A protein surface that mixes methionines and other nonpolar side chains with charged ones poses a double problem: a binder must cover the greasy parts without stranding the charges. The target here, an SCP2 sterol-binding domain-containing protein from an Anaerolineae bacterium, offered such a surface, mostly on helices, to a nanobody. All structures and outcomes below were computed, and none was measured.

Target sequence: MSTEKRVRRIFEKLPETFVPENAQGVKATIQFHLTGDGSGDWLVSIADGRVLVEERQIDKADLTLTLSAADYAAITSGESSAMILYALGRIKADGNLSLVMKFREMFDPSRVDQ

Starting nanobody: QVQLQESGGGLVQPGGSLRLSCAASGSISIDSSMGWYRQTPGNQRELVATILGEVFIDYADSLKGRFTISRENAENTVYLQMNSLKPEDTAIYYCKYTEYRALIRKENYWGQGTQVTVSS

Predicted structure:
């Protein structure tokens, strides 16, 4: 499976992992700017206990995460550590950094390993 | 397997300060987060603060500015500095450790809880 197809599948399945109970009172936009082979822009919008995922770029997201598409796919598969890649400067996080933690709490990936 | 050891709770007067600590041991992941939740009788555990690595931090909105979370990754220890304590901060405070194995598996571990009492 190509990196682009892996990334597209990740974002298409992301709403299925959403935990509305952990998103109460959250109104936020998280922009993924993926570079390199399989590049693309993916916007995750959270409001009113709901999530919307779009292939889209906006100018003023609350948090922008920039990394290669290959690195994102590797993080998702467990081949690479997000924290190691961040420490190496391969992931850039701009904006409201508390949304990194909120994102991890609002999405429960345990339901997608079937 | 992860084991958590909490300490630092106790009795304090309003306006006082306490520092909680929680040390994690066992099979510790670099992609782990740690944090604090609190619970009063008859209520669900509520978020106080969480930290991933040493820099990605989230606070409950009402506690921001009074409470500060920090983490020493080399020691696998998280701290909660609680300042300007109020009677409504009285609760059992639980350490939580969460590790992620890819974006497809999430495992949570909880400490035994430590009582914080702010006497009026």
């Amino acid at each position: 499976m190509s990196t682009e197809k892996r990334v597209r599948r990740i974002f298409e399945k992301l709403p299925e992992t959403f935990v509305p109970e952990n998103a109460q009172g959250v109104k936020a936009t998280i922009q993924f700017h993926l570079t390199g082979d399989g590049s693309g822009d993916w916007l995750v919008s959270i409001a009113d206990g709901r999530v919307l995922v779009e292939e889209r770029q906006i100018d003023k997201a609350d948090l922008t995460l920039t990394l290669s598409a290959a690195d994102y796919a590797a993080i998702t598969s467990g081949e690479s550590s997000a924290m190691i890649l961040y420490a190496l400067g391969r992931i850039k996080a701009d904006g409201n950094l508390s949304l990194v933690m909120k994102f991890r709490e609002m999405f429960d990936p345990s339901r997608v390993d079937q | 397997q992860v084991q958590l050891q909490e300490s630092g709770g106790g009795l304090v007067q309003p306006g006082g300060s306490l520092r909680l600590s929680c040390a994690a041991s066992g099979s510790i992941s670099i992609d782990s987060s740690m944090g604090w939740y609190r619970q009063t009788p008859g209520n669900q555990r509520e978020l106080v603060a969480t930290i991933l690595g040493e820099v990605f931090i989230d606070y409950a909105d009402s506690l921001k500015g009074r409470f500060t979370i920090s983490r020493e990754n080399a020691e696998n220890t998280v701290y909660l500095q609680m300042n300007s304590l109020k009677p409504e901060d009285t609760a059992i405070y639980y350490c939580k450790y969460t590790e992620y194995r890819a974006l497809i598996r999430k495992e949570n571990y909880w400490g035994q809880g430590t009582q914080v009492t702010v006497s009026s």

Numbering runs sequentially along each chain, not by an antibody scheme. Initially, the binder's Leu52 and Phe56 covered target Met83 and Met101, its Asp31 hydrogen-bonded around target Ser81, and its Asp58 paired with target Lys102. A script chose the binder mutations, applying each set to the current lead.

## Positions 51, 52 and 102

Isoleucine 51 to phenylalanine, leucine 52 to isoleucine and alanine 102 to threonine sent predicted binding sharply downward. The binder's Leu52 had rested against target Met83, Met101 and Arg104, while the other two sat at the margin. The variant could not be placed reliably, leaving the cause unresolved.

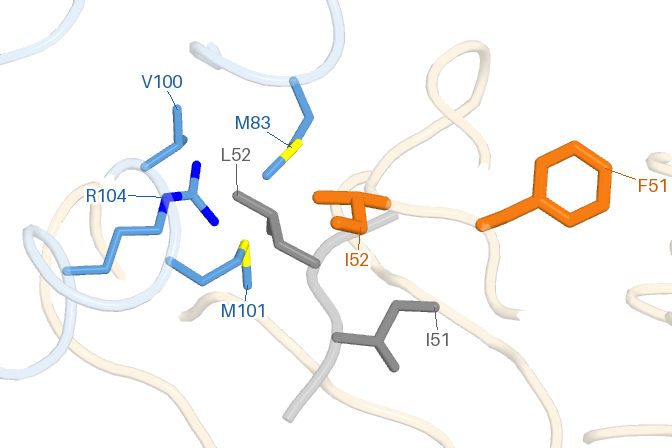
Binder mutations leucine 52 to isoleucine and isoleucine 51 to phenylalanine near target Met83, Met101 and Arg104, with old side chains gray, new ones orange and target residues blue. Dashes in these pictures mark polar contacts in a single prediction; the text follows the consensus of the predictions, so the two can differ.

## Positions 30 and 102

With isoleucine 30 to valine and alanine 102 to glycine, predicted binding got much better, and this variant became the current lead. In CDR1, Val30 kept the contact with target Ile84. In CDR3, Gly102 skimmed a broader stretch of the target, and neighboring Leu103 gained a backbone hydrogen bond to target Ile75. Glycine's small size and flexibility may have let the loop settle closer, although neither mutation was tested alone.

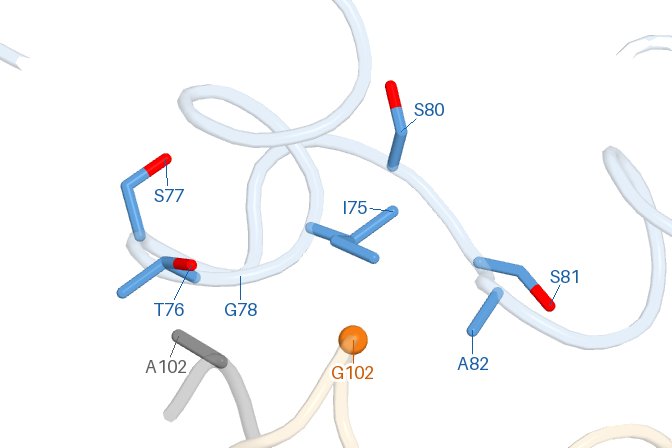
Binder alanine 102 to glycine beside target Ile75 to Gly78 and Ser80 to Ala82.

## Positions 53 and 57

Glycine 53 to methionine and isoleucine 57 to valine likely made a far looser binder than the current lead. These CDR2 residues had only grazed target Met83 and Ser98, respectively. No dependable complex emerged; possibly the loop needed glycine's backbone freedom.

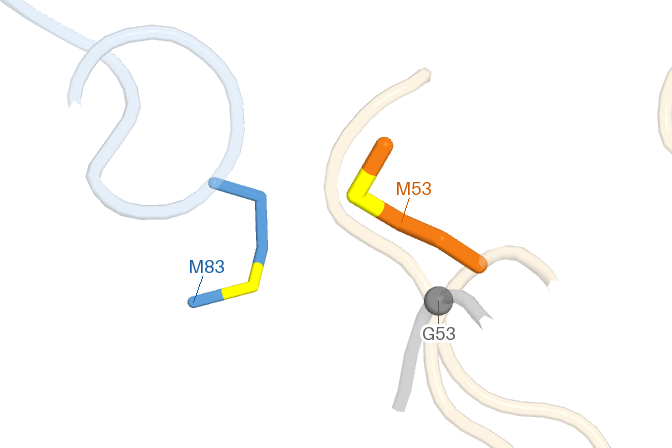
Binder glycine 53 to methionine beside target Met83.

## Positions 102 and 104

For glycine 102 to tyrosine and isoleucine 104 to leucine, the predicted direction of binding was steeply downward. The binder's Leu104 added target Thr76 and Pro109 to its neighbors, but Tyr102 found no lasting partner, and Leu103 lost its hold on target Ile75. The large ring may have disturbed the loop's close approach.

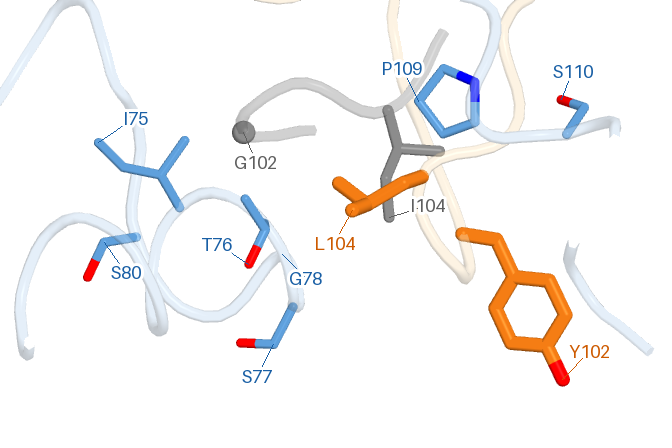
Binder isoleucine 104 to leucine and glycine 102 to tyrosine near target Thr76, Ser77, Gly78 and Pro109.

## Positions 28 and 101

After isoleucine 28 to threonine and arginine 101 to leucine, predicted binding stayed about where it was, and the current lead was kept. Binder position 28 remained out of steady contact, while Leu101 lay against target Gly78 as arginine had, suggesting that the charge was dispensable. The binder's Leu103 moved its backbone bond from target Ile75 to Thr76.

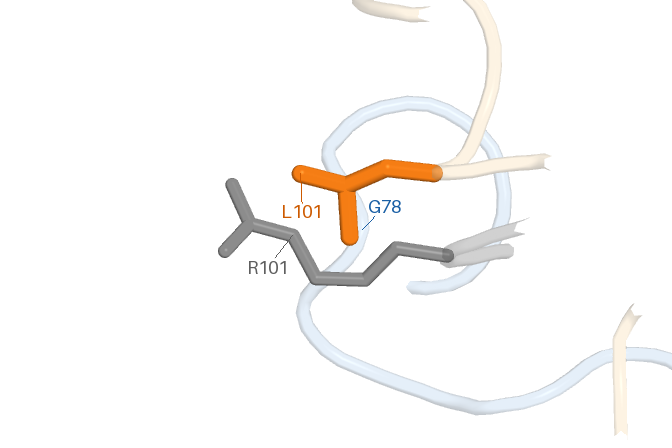
Binder arginine 101 to leucine beside target Gly78.

## Positions 31 and 58

Aspartate 31 to glutamine and aspartate 58 to alanine were predicted to loosen binding greatly. The binder's Asp31 had hydrogen-bonded to target Ser81 and the Ala82 backbone and paired with target Arg104; Asp58 had paired with target Lys102. The variant had no trustworthy placement, plausibly because both negative charges were gone.

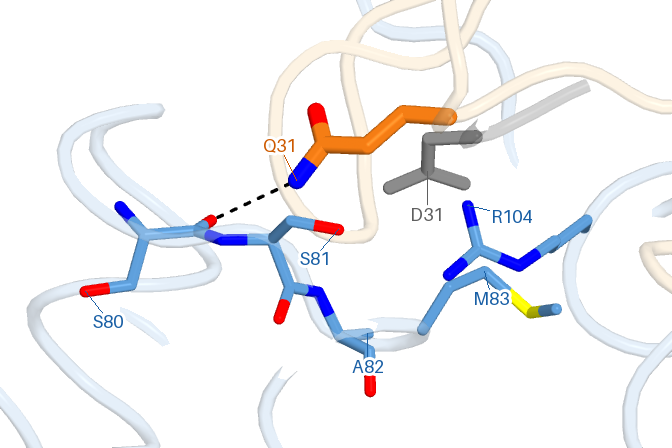
Binder aspartate 31 to glutamine near target Ser81, Ala82, Met83 and Arg104.

## Positions 101 and 105

Arginine 101 to tryptophan and arginine 105 to threonine drove predicted binding far downward. The binder's Arg101 had touched target Gly78, and Arg105 had hydrogen-bonded to the backbone of target Arg104. Tryptophan's bulk or threonine's short reach could have been responsible, but the modelled complex was too uncertain to say.

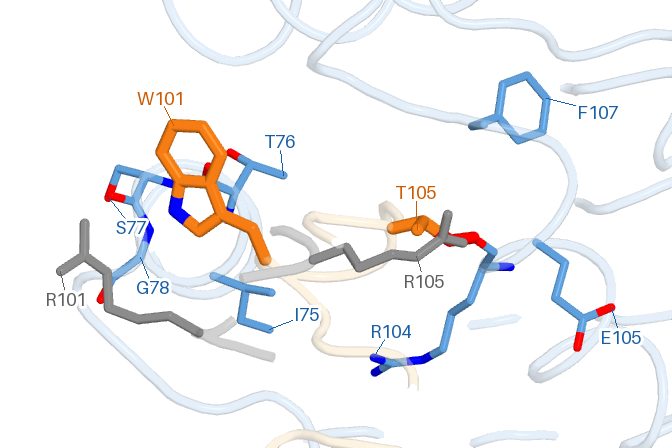
Binder arginine 105 to threonine and arginine 101 to tryptophan near target Gly78, Arg104 and Phe107.

## Positions 53, 57 and 100

When it came to glycine 53 to leucine, isoleucine 57 to leucine and tyrosine 100 to glutamine, predicted binding got much worse. The binder's Leu53 met target Met83 more fully and Leu57 remained peripheral, but Gln100 only brushed target Arg104, against which the tyrosine ring had lain. Losing that flat surface may have mattered, as may replacing Gly53 again.

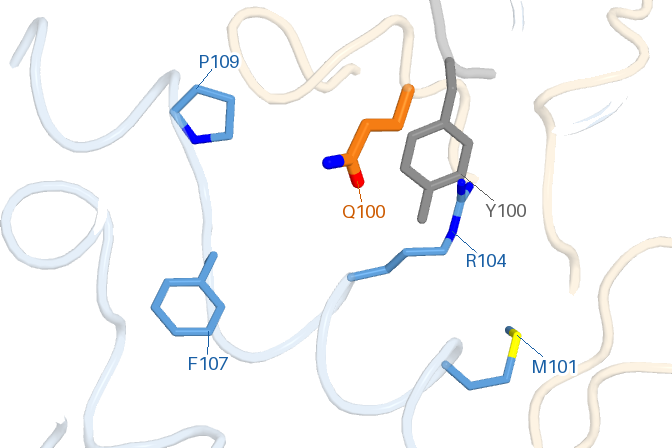
Binder tyrosine 100 to glutamine near target Arg104, Phe107 and Pro109.

## Positions 51, 56 and 103

Isoleucine 51 to valine, phenylalanine 56 to tyrosine and leucine 103 to glycine likely gave a much looser binder. The binder's Ile51 had been marginal, but Phe56 had nestled among target Met83, Tyr86, Leu97 and Val100, and Leu103 had covered target Ile75 and Thr76. No reliable arrangement was found. A hydroxyl in the largely nonpolar patch and the loss of leucine's side chain were both plausible costs.

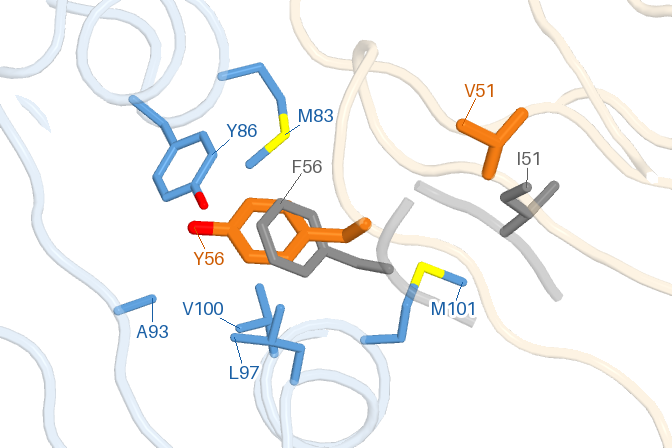
Binder phenylalanine 56 to tyrosine and isoleucine 51 to valine near target Met83, Tyr86, Leu97, Val100 and Met101.

## Positions 99 and 107

Glutamate 99 to glutamine and glutamate 107 to arginine moved predicted binding upward, and the variant became the current lead. Neither CDR3 position held a steady target contact before or after. Elsewhere, the binder's Phe56 reached target Ala93 and Asp58 regained target Ser98. The contacts did not explain the gain, which might have reflected altered charge within the loop.

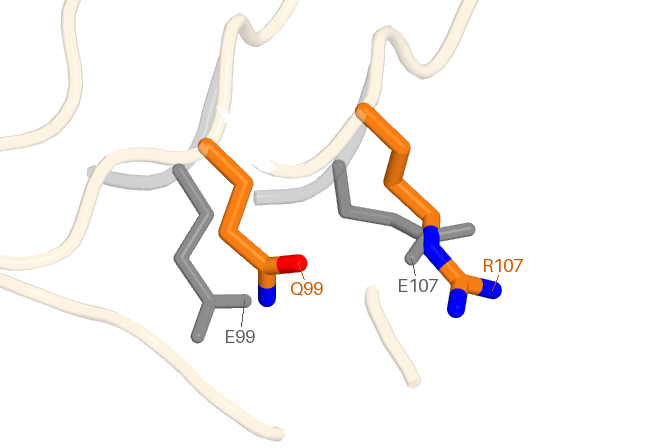
Binder glutamate 99 to glutamine and glutamate 107 to arginine, with no target residue close enough to be drawn.

## Positions 30 and 33

With valine 30 to aspartate and serine 33 to lysine, predicted binding became far worse. The binder's Lys33 gained a salt bridge to target Glu105, but Asp30 lost target Met83 and set a charge against nonpolar Ile84. The binder's Phe56 also lost target Ala93 and Met101. The new ion pair apparently could not repay the disturbed nonpolar contacts.

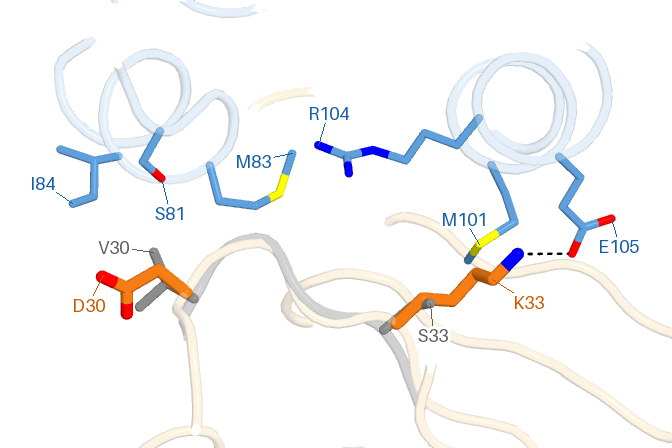
Binder valine 30 to aspartate and serine 33 to lysine near target Met83, Ile84, Met101 and Glu105.

## Positions 52 and 102

Leucine 52 to tyrosine and glycine 102 to asparagine likely made the binder far looser than the current lead. Both new side chains formed hydrogen bonds, Tyr52 to target Arg104 and Asn102 to the backbone of target Thr76. However, the binder's Asp31 lost bonds to target Met83 and Arg104, and Val30 slipped off Met83. The added bulk may have displaced CDR1.

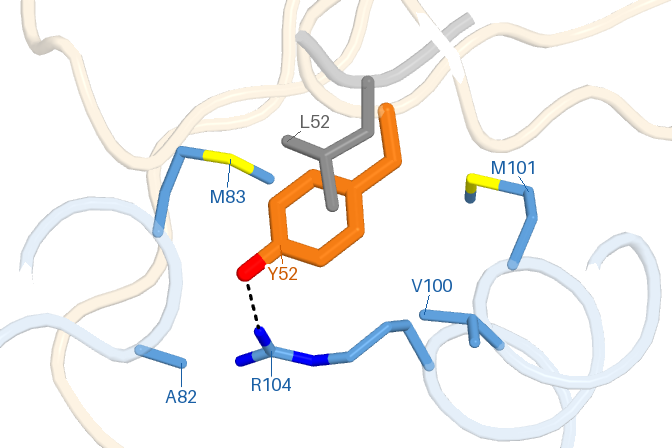
Binder leucine 52 to tyrosine near target Met83, Val100, Met101 and Arg104.

## Positions 58 and 100

For aspartate 58 to leucine and tyrosine 100 to phenylalanine, predicted binding went downward. The binder's Leu58 touched target Met101 but gave up the salt bridge to target Lys102. Its Phe100 still lay against target Arg104, without tyrosine's hydrogen bond to that residue's backbone. Either polar loss could have accounted for the decline.

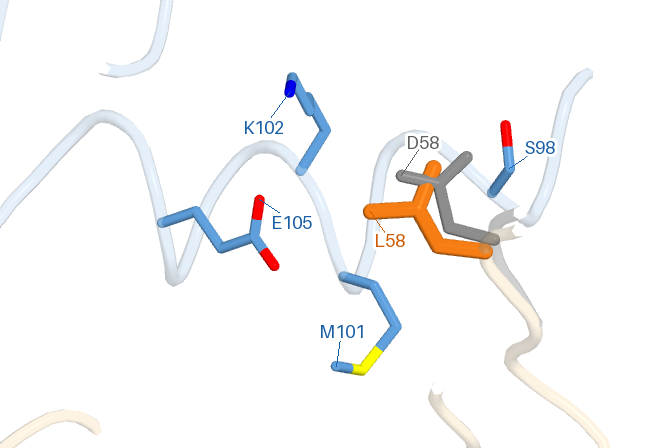
Binder aspartate 58 to leucine near target Ser98, Met101, Lys102 and Glu105.

## Positions 100 and 103

After tyrosine 100 to histidine and leucine 103 to glutamate, predicted binding got much worse. The binder's Tyr100 had engaged target Arg104, and Leu103 had lain against target Ile75 and Thr76. The variant could not be positioned with confidence; a carboxylate was probably a poor substitute for leucine there.

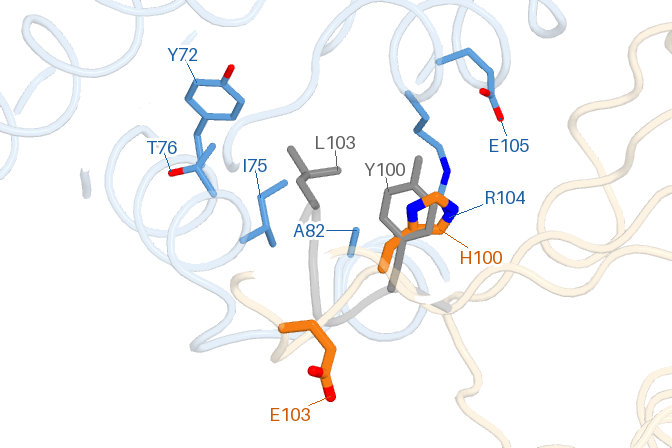
Binder leucine 103 to glutamate and tyrosine 100 to histidine near target Ile75, Thr76 and Arg104, with the variant laid onto the earlier design's pose.

## Positions 101, 104 and 106

Arginine 101 to leucine, isoleucine 104 to phenylalanine and lysine 106 to arginine likely made a tighter binder, which became the current lead. The binding orientation shifted. Where the binder's Ile104 had touched target Ser77 and Gly78, Phe104 reached target Ile10, Lys13, Leu14, Thr17 and Thr76, a surface with ample hydrocarbon for a ring. Its Arg106, unlike the unengaged lysine, paired with target Asp108 and hydrogen-bonded to the backbone of target Arg104 and Phe107, despite Arg104's like charge. Binder Leu101 only grazed target Gly78 and had earlier appeared neutral, so the other two mutations probably supplied the gain.

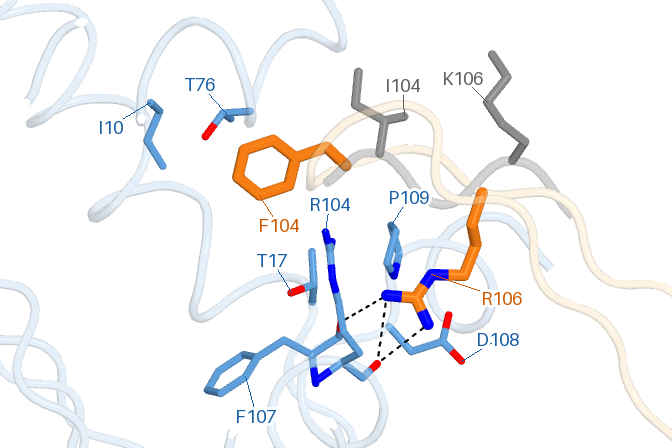
Binder isoleucine 104 to phenylalanine and lysine 106 to arginine near target Ile10, Thr17, Thr76 and Asp108, with the old binder laid onto the new pose.

## Positions 30 and 103

Valine 30 to methionine and leucine 103 to phenylalanine turned predicted binding downward. The binder's Met30 only skimmed target Ile84, where valine had sat firmly. Its Phe103 kept the backbone bond to target Thr76 and reached target Phe103 and Arg104, but the binder's Phe104 lost Thr76, perhaps because the adjacent rings competed for space.

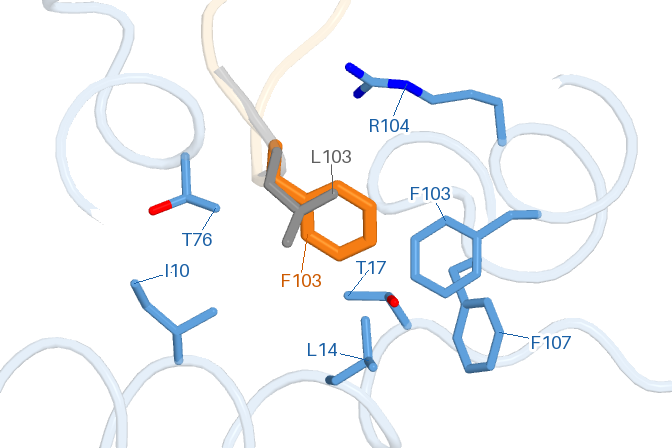
Binder leucine 103 to phenylalanine near target Thr76, Phe103, Arg104 and Phe107.

## Positions 102 and 108

With glycine 102 to arginine and asparagine 108 to arginine, predicted binding got far worse. The binder's Gly102 backbone had hydrogen-bonded to target Arg104, and Asn108 to target Ser110; the arginines kept neither bond. The binder shifted, and CDR1 lost its grip on target Ala82, Met83 and Ile84. The long side chains may have forced that rearrangement.

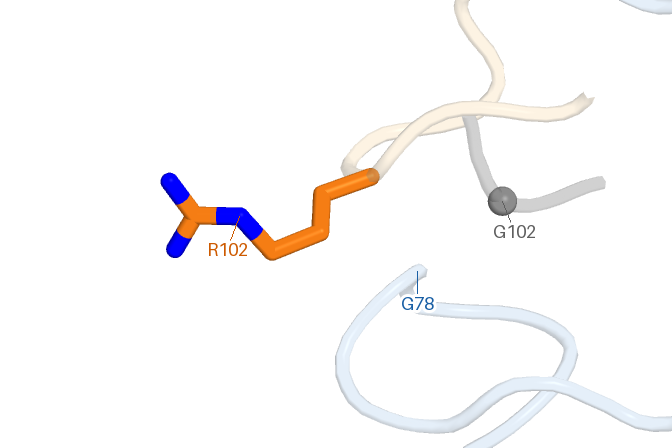
Binder glycine 102 to arginine near target Gly78, with the old binder laid onto the new pose.

## What the predictions favored

The best design carried Val30, Gln99, Leu101, Gly102, Phe104, Arg106 and Arg107. It was predicted to bind far better than the starting nanobody, with a confidently modelled interface.

Final sequence: QVQLQESGGGLVQPGGSLRLSCAASGSISVDSSMGWYRQTPGNQRELVATILGEVFIDYADSLKGRFTISRENAENTVYLQMNSLKPEDTAIYYCKYTQYLGLFRRRNYWGQGTQVTVSS

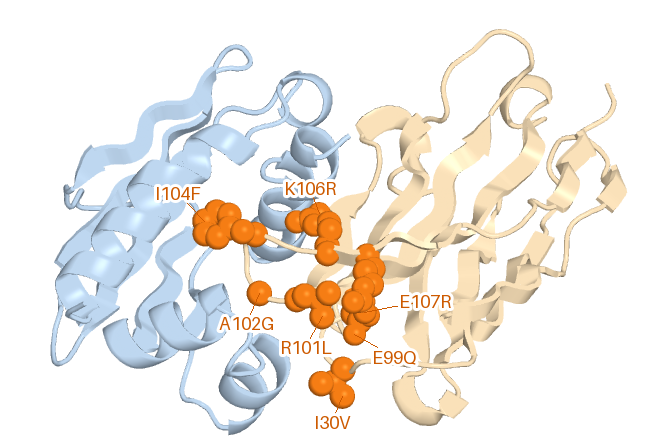
The final complex, with the target pale blue, the binder pale orange and side chains that differ from the start as orange spheres.

The predictions favored nonpolar binder side chains of fitting size: Val30 against target Ile84, Leu52 and Phe56 around target Met83, Leu103 against target Thr76, and Phe104 toward target Ile10 and Leu14. Around these, they favored polar partners in the binder: Asp31 for target Ser81 and the adjoining backbone, Asp58 for target Lys102, Tyr100 along target Arg104, and Arg106 for target Asp108. Glycine was preferred at binder positions 53 and 102, and loss of the glutamates at 99 and 107 accompanied a predicted gain without direct contact.

Because mutations came in groups, these preferences remained inferences. The predictions argued against enlarging either glycine, placing charge at binder positions 30 or 103, removing either interface aspartate, or gaining a new hydrogen bond or salt bridge at the expense of established contacts.